Scientist: The target is a type II toxin-antitoxin system RelE/ParE family toxin from Bacteroidota: MEKIFEVILSSTAIDSYEAIVEQIHARWGEKVANKFELKAFKTLEILKDKPFVFKEIDNYPNLRKGLVNKNCSFFYEVSSSQVQILFFWDNRQEPLFNE

The starting binder is this nanobody: QVQLVESGGGMVQPGGSLRLSCAASGFTFRGKIMSWVRRAPGKGPEWVSTIMGGGGLTYYADSVKGRFTISRDNAKNTLYLQMNSLKPEDTALYYCARPGYVGTIRLPLGYWGQGTQVTVSS

A model of the two together, with the target as the first chain:
């Protein structure tokens, strides 16, 4: 029987997520923003069953990088029963961990 | 300061309708995830509904699906809850809040208004 993890967003995750959605809405409108939001939360739902589906970041144990799409990543940690989403990142910016 | 002010509550017979409003100020309302939460006498808070910041996605607790509709007007900085087919068990103090849940995903501690009372009785 697979274990179900509780997925929780931090305050920083909500702030970064909403900032990205507002940029998408401003640049490409409501339809594109809604498509992004559906994809984002569908992706987070996967983590309830498969919290380890995305790779750990080199040299940062317990920190994992997920993808919403090619333009947006998110970073999270897995504990015994929880997946904590730490923040979202616009990949069109300078890479956070590869520099 | 973040301020959320609910209105539109009242007394209504079973089967009736009410529309709640929440005036938001002190933050950029557009793009923010917003929720309705209710608290019946002697009970803890119960999540009712959430609307996403992108403007089109909505989520509902099973107890209200098909009867309640959440919406927003970003130009007026206002969140709405249309409540139809009201039942006595919908009697509660209704709060406009951020955050709540998105589906089963938990969001952090947020801000609440003062609430507006909805009473459904014969």
């Amino acid at each position: 029987m697979e274990k179900i993890f509780e997925v929780i967003l931090s305050s920083t995750a909500i702030d970064s997520y909403e900032a990205i959605v507002e940029q998408i809405h401003a640049r490409w409108g409501e339809k594109v923003a809604n498509k992004f939001e559906l994809k984002a939360f569908k992706t987070l739902e996967i983590l309830k069953d498969k919290p380890f589906v995305f790779k750990e970041i080199d040299n940062y144990p317990n920190l994992r990088k997920g993808l919403v799409n090619k333009n947006c990543s998110f970073f999270y940690e897995v504990s015994s029963s929880q997946v904590q989403i730490l923040f979202f990142w616009d990949n069109r910016q300078e890479p956070l961990f590869n520099e | 300061q973040v301020q959320l002010v609910e209105s539109g509550g009242g007394m209504v017979q079973p089967g009736g309708s009410l529309r709640l409003s929440c005036a938001a100020s002190g933050f950029t309302f557009r793009g923010k995830i917003m929720s309705w939460v209710r608290r019946a006498p002697g009970k803890g808070p119960e999540w009712v509904s959430t609307i996403m910041g992108g403007g089109g996605l909505t989520y509902y607790a099973d107890s209200v699906k098909g009867r309640f509709t959440i919406s927003r007007d970003n130009a007026k900085n206002t969140l709405y809850l249309q409540m139809n087919s009201l039942k006595p068990e919908d009697t509660a103090l209704y709060y406009c809040a951020r955050p709540g849940y998105v589906g089963t995903i938990r969001l952090p501690l947020g801000y609440w208004g003062q609430g507006t009372q909805v009473t459904v009785s014969s």

Where do they meet?

Colleague: All the structures and binding outcomes here come from computation, not measurement. Numbering runs sequentially along each chain, with no antibody scheme. The nanobody's CDR1 and CDR2 loops lie against helices bearing target Tyr17, Glu18, Glu22, Glu37 and Leu38. CDR3 covers target Ile14, Phe41 and Leu44 and pairs its backbone with a target strand at Val7 and Leu9.

Scientist: The first round changes the nanobody's Gly56 to Phe and Thr104 to Val. What happens?

Colleague: It is a poorer predicted binder than the start. In CDR2, Phe56 rests against target Asn34, where glycine makes a backbone hydrogen bond. In CDR3, valine lacks threonine's hydroxyl and loses the hydrogen bond to target Lys48. Either loss could matter.

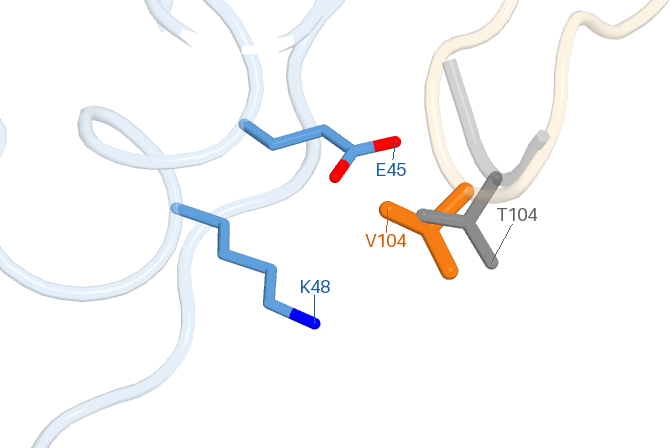
Thr104 to Val, with the old side chain in gray, the new one in orange, and target Glu45 and Lys48 in blue. Only one of the repeated predictions is pictured each time, with dashes for its possible hydrogen bonds; the text counts only contacts that most of the models share.

Scientist: What about Ile33 to Tyr with Gly55 to Ile?

Colleague: That pair gives a much poorer predicted binder than the start. Tyr33 in CDR1 adds hydrogen bonds to target Tyr17 and Glu37, and Ile55 in CDR2 meets target Glu30, but binder Gly56 loses its bond to target Asn34. The added bulk may strain the loops despite the new contacts.

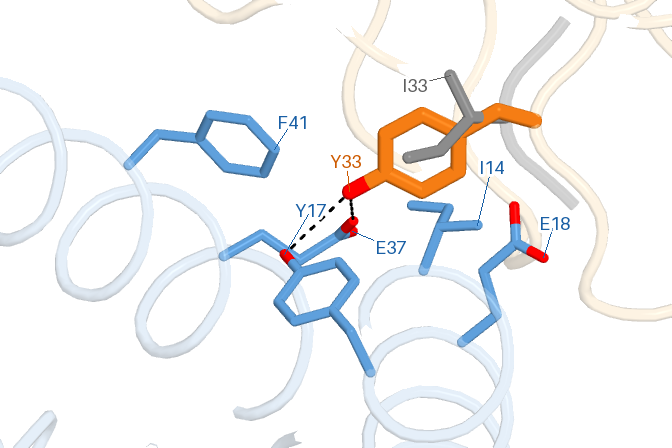
Ile33 to Tyr, with target Tyr17, Glu18, Glu37 and Phe41.

Scientist: And Arg30 to Tyr with Ile105 to Tyr?

Colleague: This is a far poorer predicted binder. Position 30 in CDR1 moves from target Glu22 to His25. In CDR3, Ile105 nestles among target Val7, Phe41, Leu44 and Glu45. Tyrosine adds hydrogen bonds to that glutamate, but may be too large for this mostly hydrophobic patch.

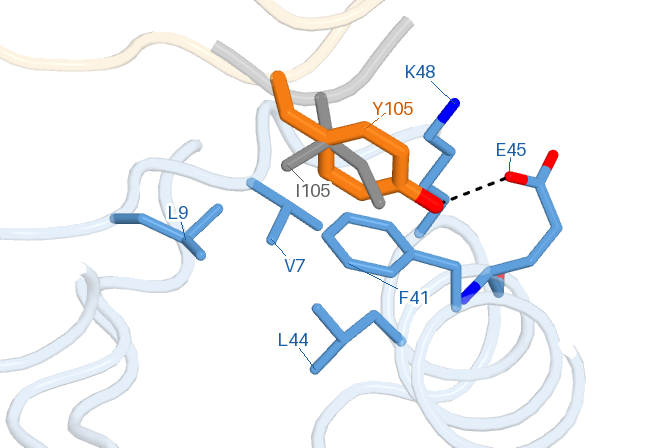
Ile105 to Tyr, among target Val7, Phe41, Leu44 and Glu45.

Scientist: How do Thr104 to Asp and Pro108 to Gln fare?

Colleague: They make a much poorer predicted binder. In the starting CDR3, Thr104 bonds to target Lys48, and Pro108 sits against target Leu9, Ser10, Ser11 and Ile14. The variant cannot be placed reliably on the target, so its contacts offer no explanation.

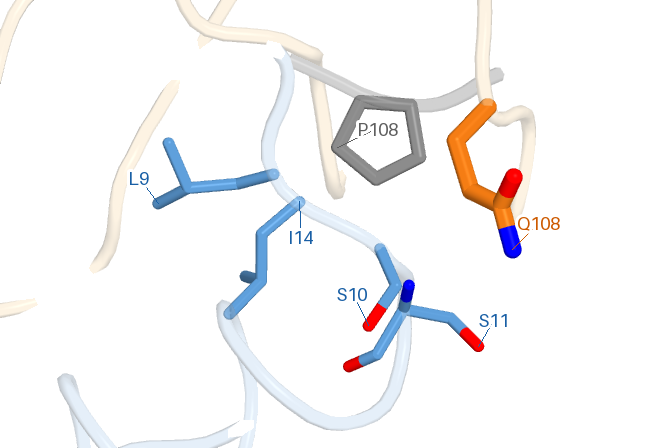
Pro108 to Gln, with target Leu9, Ser10, Ser11 and Ile14.

Scientist: What comes of Arg30 to Asn and Gly54 to His?

Colleague: A better predicted binder, which becomes the best design so far. Asn30 gives up arginine's contact with target Glu22. In CDR2, His54 trades glycine's backbone bond to target Glu37 for a hydrogen bond to Glu22 and contact with His25. A polar ring plausibly suits that spot, though this round cannot separate the two changes.

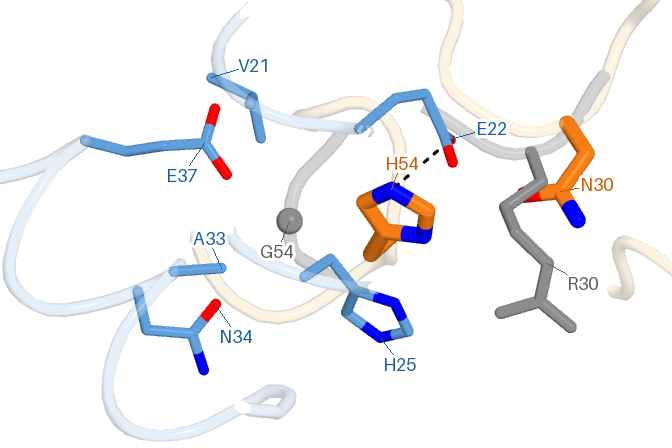
Gly54 to His and Arg30 to Asn, with target Glu22, His25 and Glu37.

Scientist: From there, what does His54 to Ser do?

Colleague: It yields a poorer predicted binder. Serine leaves target Glu22 and His25 and hydrogen bonds to Asn34 and Glu37 instead. Reaching the first pair seems to be worth more, and His54 stays.

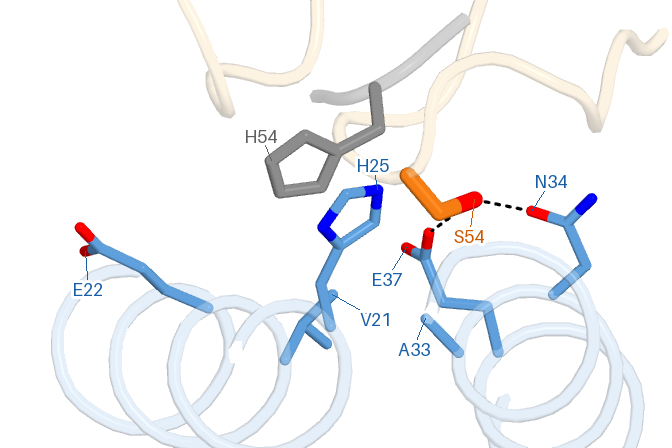
His54 to Ser, with target Glu22, His25, Asn34 and Glu37.

Scientist: And Pro108 to Ile?

Colleague: The result is a poorer predicted binder. Unlike proline, isoleucine has a backbone NH, and it forms a backbone hydrogen bond with target Leu9. However, its packing shifts to target Ile8, and losing Ser10, Ser11 and Ile14 may outweigh that bond.

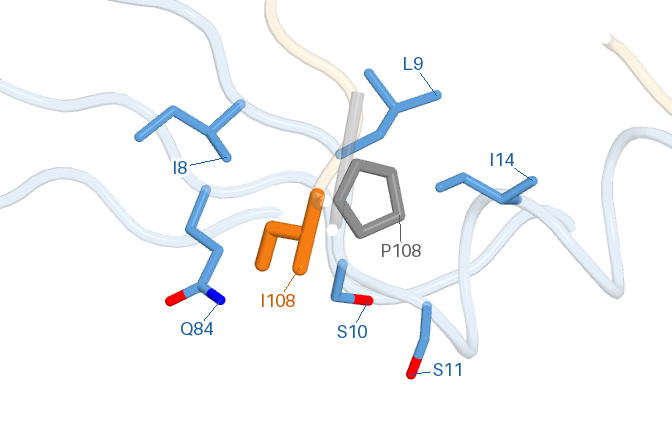
Pro108 to Ile, with target Ile8, Leu9, Ser10, Ser11 and Ile14.

Scientist: The next round pairs Arg98 to Glu with Tyr101 to Phe, both in CDR3. How does it compare?

Colleague: It is a much poorer predicted binder than the best design so far. Arg98's salt bridge to target Glu18 disappears, while neither ring at 101 holds a steady contact. Reversing a charge beside an acidic surface is the likelier cause, though it is not isolated.

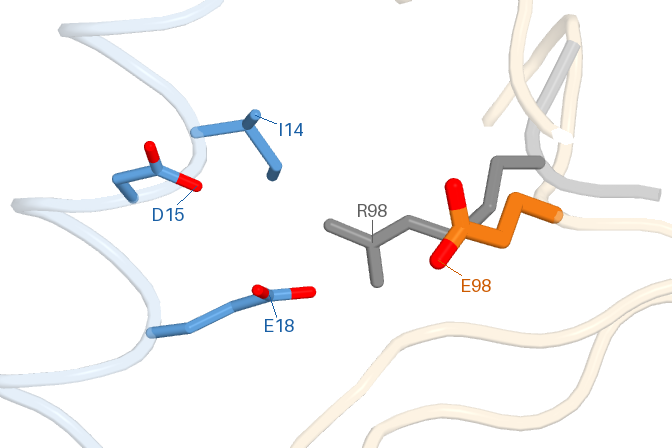
Arg98 to Glu, with target Ile14, Asp15 and Glu18.

Scientist: What about Met52 to Leu with Pro108 to Glu?

Colleague: Together they give a far poorer predicted binder. In CDR2, flexible Met52 spans target Tyr17, Glu37 and Phe41, whereas branched leucine misses both aromatic rings. Glu108 exchanges proline's packing for contact with target Ile8 and a backbone bond to Leu9. Either change could be responsible.

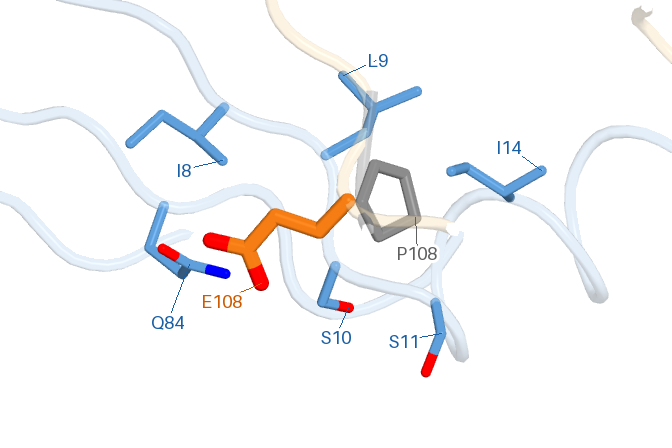
Pro108 to Glu, with target Ile8, Leu9, Ser10, Ser11 and Ile14.

Scientist: And Gly31 to Arg with Val102 to Ile?

Colleague: That design is a much poorer predicted binder. Arg31 in CDR1 forms a salt bridge with target Glu22, which glycine only grazes, and Ile102 in CDR3 keeps valine's contact with target Phe41. The contacts do not explain the drop.

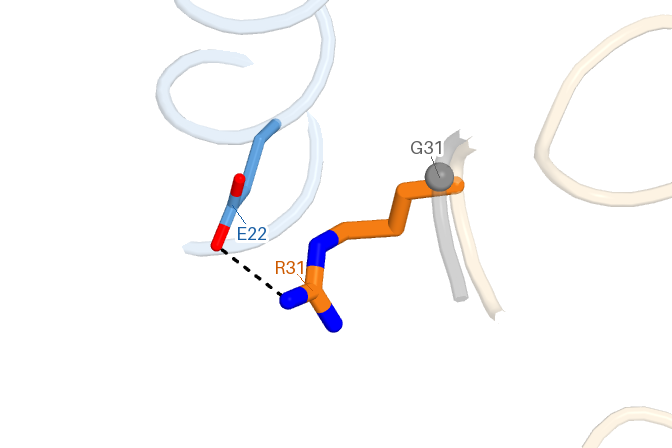
Gly31 to Arg, with target Glu22.

Scientist: What does Leu57 to Gly do by itself?

Colleague: It leaves a far poorer predicted binder. Leu57 in CDR2 lies against target Glu37 and Leu38, while glycine scarcely reaches Leu38. Binder Ile33 gains contact with target Phe41, and binder Gly53 a backbone bond to target Glu37, but these apparently cannot replace the hydrophobic side chain.

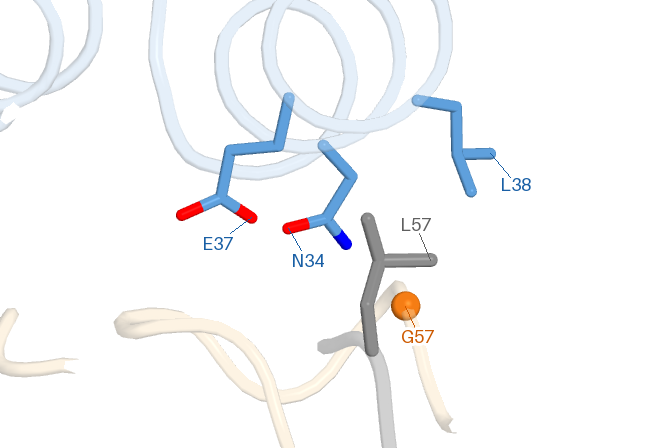
Leu57 to Gly, with target Asn34, Glu37 and Leu38.

Scientist: How about Thr104 to Ser with Leu107 to Phe?

Colleague: The pair makes a poorer predicted binder. Ser104 keeps the bond to target Lys48 and also bonds to Glu45. In the same loop, Phe107 retains target Leu9 and Ile14 and adds Phe41. These gains leave the outcome unexplained.

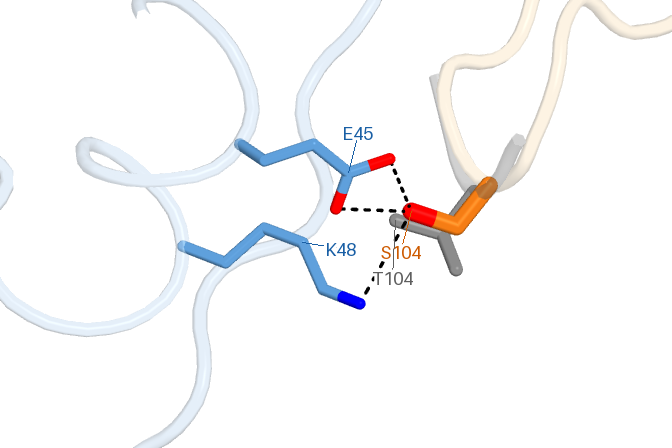
Thr104 to Ser, with target Glu45 and Lys48.

Scientist: And Thr104 to Tyr alone?

Colleague: It is a poorer predicted binder. The hydrogen bond to target Lys48 goes, and neighboring binder Ile105 loses touch with target Glu45. Tyrosine has a hydroxyl too, but probably holds it too far out.

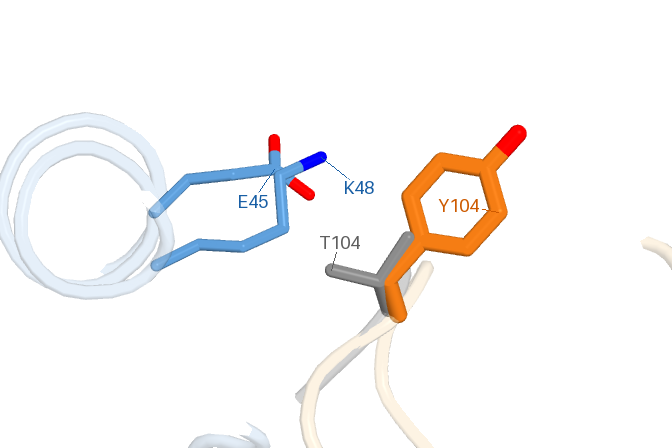
Thr104 to Tyr, with target Glu45 and Lys48.

Scientist: What happens with Pro99 to Gly?

Colleague: This one is a better predicted binder and is carried forward. Neither residue makes steady contact with the target. Elsewhere in CDR3, though, Arg98 gains a salt bridge to target Asp15, and Leu107 reaches target Phe41. Removing proline's rigid ring may let the loop settle more favorably.

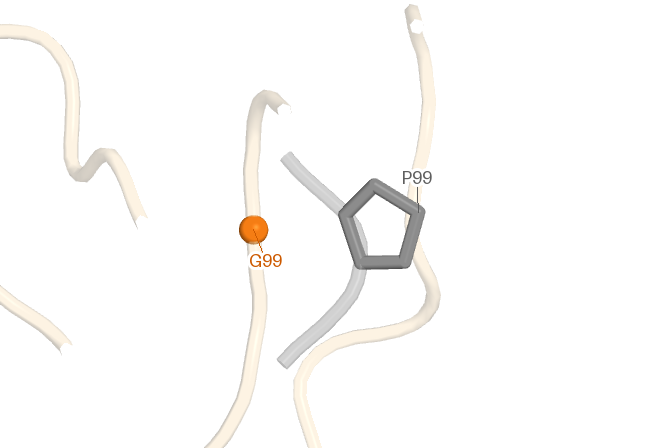
Pro99 to Gly, with the old binder laid onto the new pose and no target residue near enough to draw.

Scientist: What about His54 to Leu with Leu57 to Val?

Colleague: It is a comparable predicted binder, so the best design so far stands. Leu54 loses the bond to target Glu22 but touches Val21 and His25, and Val57 meets target Asn34 as well as Leu38. Binder Thr104 loses its bonds to target Glu45, while binder Ile33 and Arg98 pick up target Ile14. New packing may offset the lost hydrogen bonds.

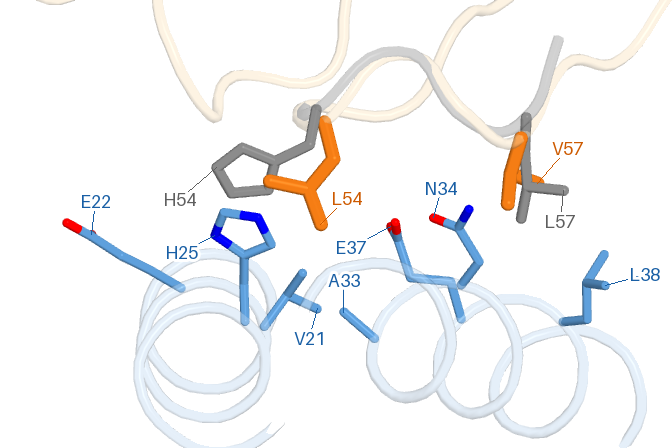
His54 to Leu and Leu57 to Val, with target Val21, Glu22, His25, Asn34 and Leu38.

Scientist: And Asn30 to Arg, restoring the starting residue?

Colleague: The two are about equal as predicted binders, and Asn30 stays. Either residue only brushes target Glu22. This suggests that His54 supplies the gain in their shared round, although the design now also contains Gly99.

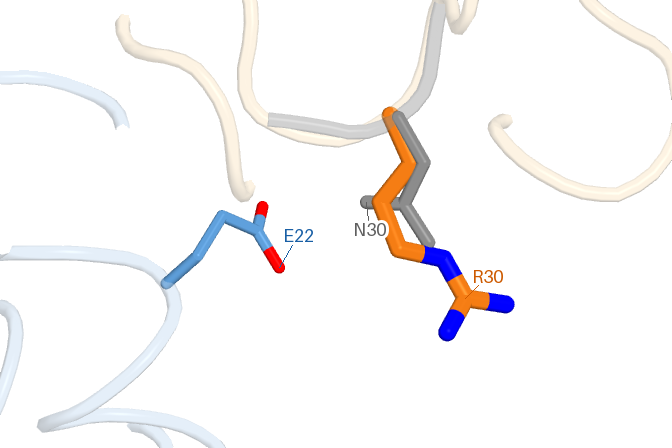
Asn30 to Arg, with target Glu22.

Scientist: What does Pro108 to Glu do on its own?

Colleague: It gives a better predicted binder, the new best design so far. With Gly99 present, Pro108 packs only against target Ile8. Glu108 pairs its backbone with target Leu9, touches Ser10 and hydrogen bonds to the backbone of Ser11, while binder Leu57 gains target Asn34. Its polar side chain may suit this turn from strand to helix. The earlier Glu108 design has Leu52 and Pro99, so either could account for the contrast.

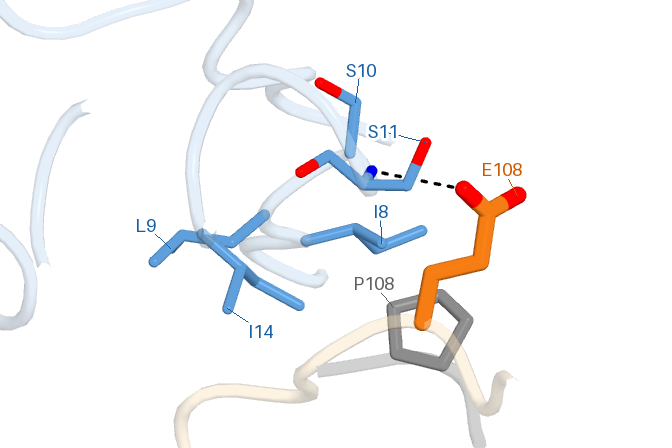
Pro108 to Glu, with target Ile8, Leu9, Ser10 and Ser11.

Scientist: How does Ile105 to Trp fare?

Colleague: It is a much poorer predicted binder. Tryptophan reaches target Leu9, Tyr17 and Ala40 but leaves Val7 and Glu45. Binder Met52 loses target Phe41, Leu57 loses target Asn34, and Thr104 loses its backbone bond to target Glu45. The large ring seems to displace other parts of the interface.

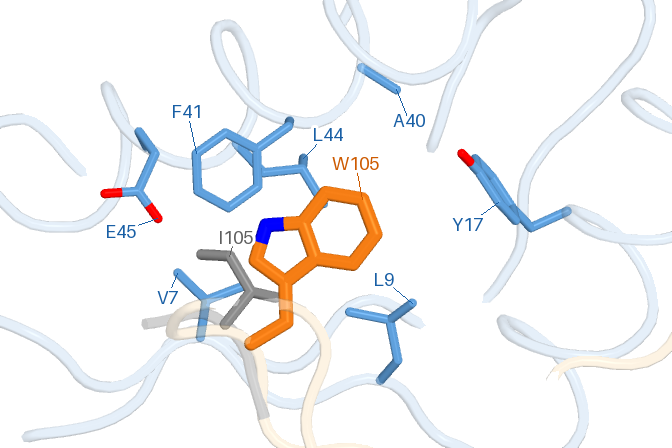
Ile105 to Trp, with target Val7, Tyr17, Phe41, Leu44 and Glu45.

Scientist: And Leu57 to Val alone?

Colleague: That makes a poorer predicted binder. Valine still touches target Asn34 and Leu38, but binder Thr104 loses its backbone bond to target Glu45, and binder Leu107 parts from target Phe41. The shorter side chain may alter how the nanobody sits. Its earlier, neutral appearance comes with Leu54 and Pro108, so context may matter.

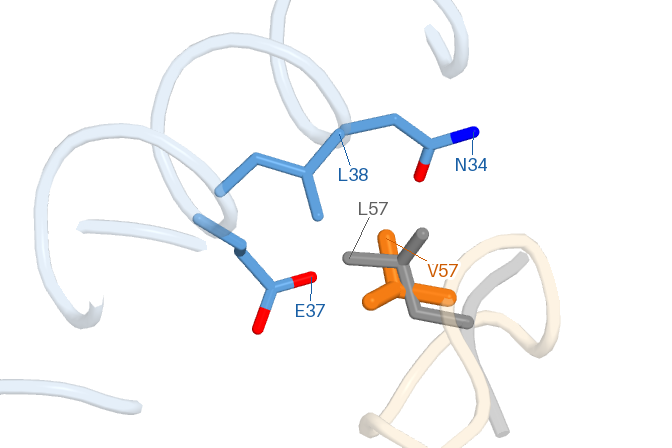
Leu57 to Val, with target Asn34, Glu37 and Leu38.

Scientist: Which design is best overall?

Colleague: The one carrying Arg30 to Asn, Gly54 to His, Pro99 to Gly and Pro108 to Glu. It is a far better predicted binder than the start, with a confidently modelled interface: QVQLVESGGGMVQPGGSLRLSCAASGFTFNGKIMSWVRRAPGKGPEWVSTIMGHGGLTYYADSVKGRFTISRDNAKNTLYLQMNSLKPEDTALYYCARGGYVGTIRLELGYWGQGTQVTVSS

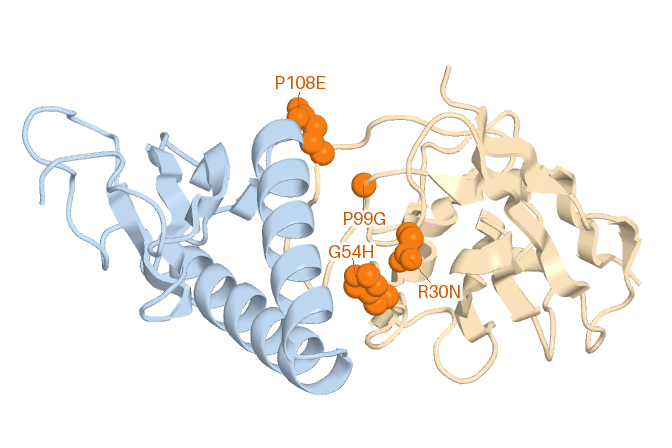
The whole final complex, with the target in pale blue, the binder in pale orange, and side chains that differ from the start as orange spheres.

Scientist: So what does this target want from a binder?

Colleague: The predictions favor medium-sized hydrophobic side chains around target Phe41, supplied by binder Met52, Val102, Ile105 and Leu107, with Ile33 against target Tyr17 and Leu57 against target Leu38. Around that core, they favor a positive Arg98 facing target Asp15 and Glu18, a small polar Thr104 at target Glu45 and Lys48, and a side chain at 54 long enough to reach target His25.

Along the target strand, binder Arg106, never varied, pairs backbones and forms a salt bridge with target Glu6. Binder Glu108 extends that pairing, and is favored when Met52 and a flexible Gly99 are in place. Position 30 accepts either Asn or Arg.

The predictions argue against large aromatics at 104 or 105, serine at 54, isoleucine at 108, shortening Leu57 on its own, and probably a negative charge at 98. Extra contacts alone do not reliably make a better predicted binder.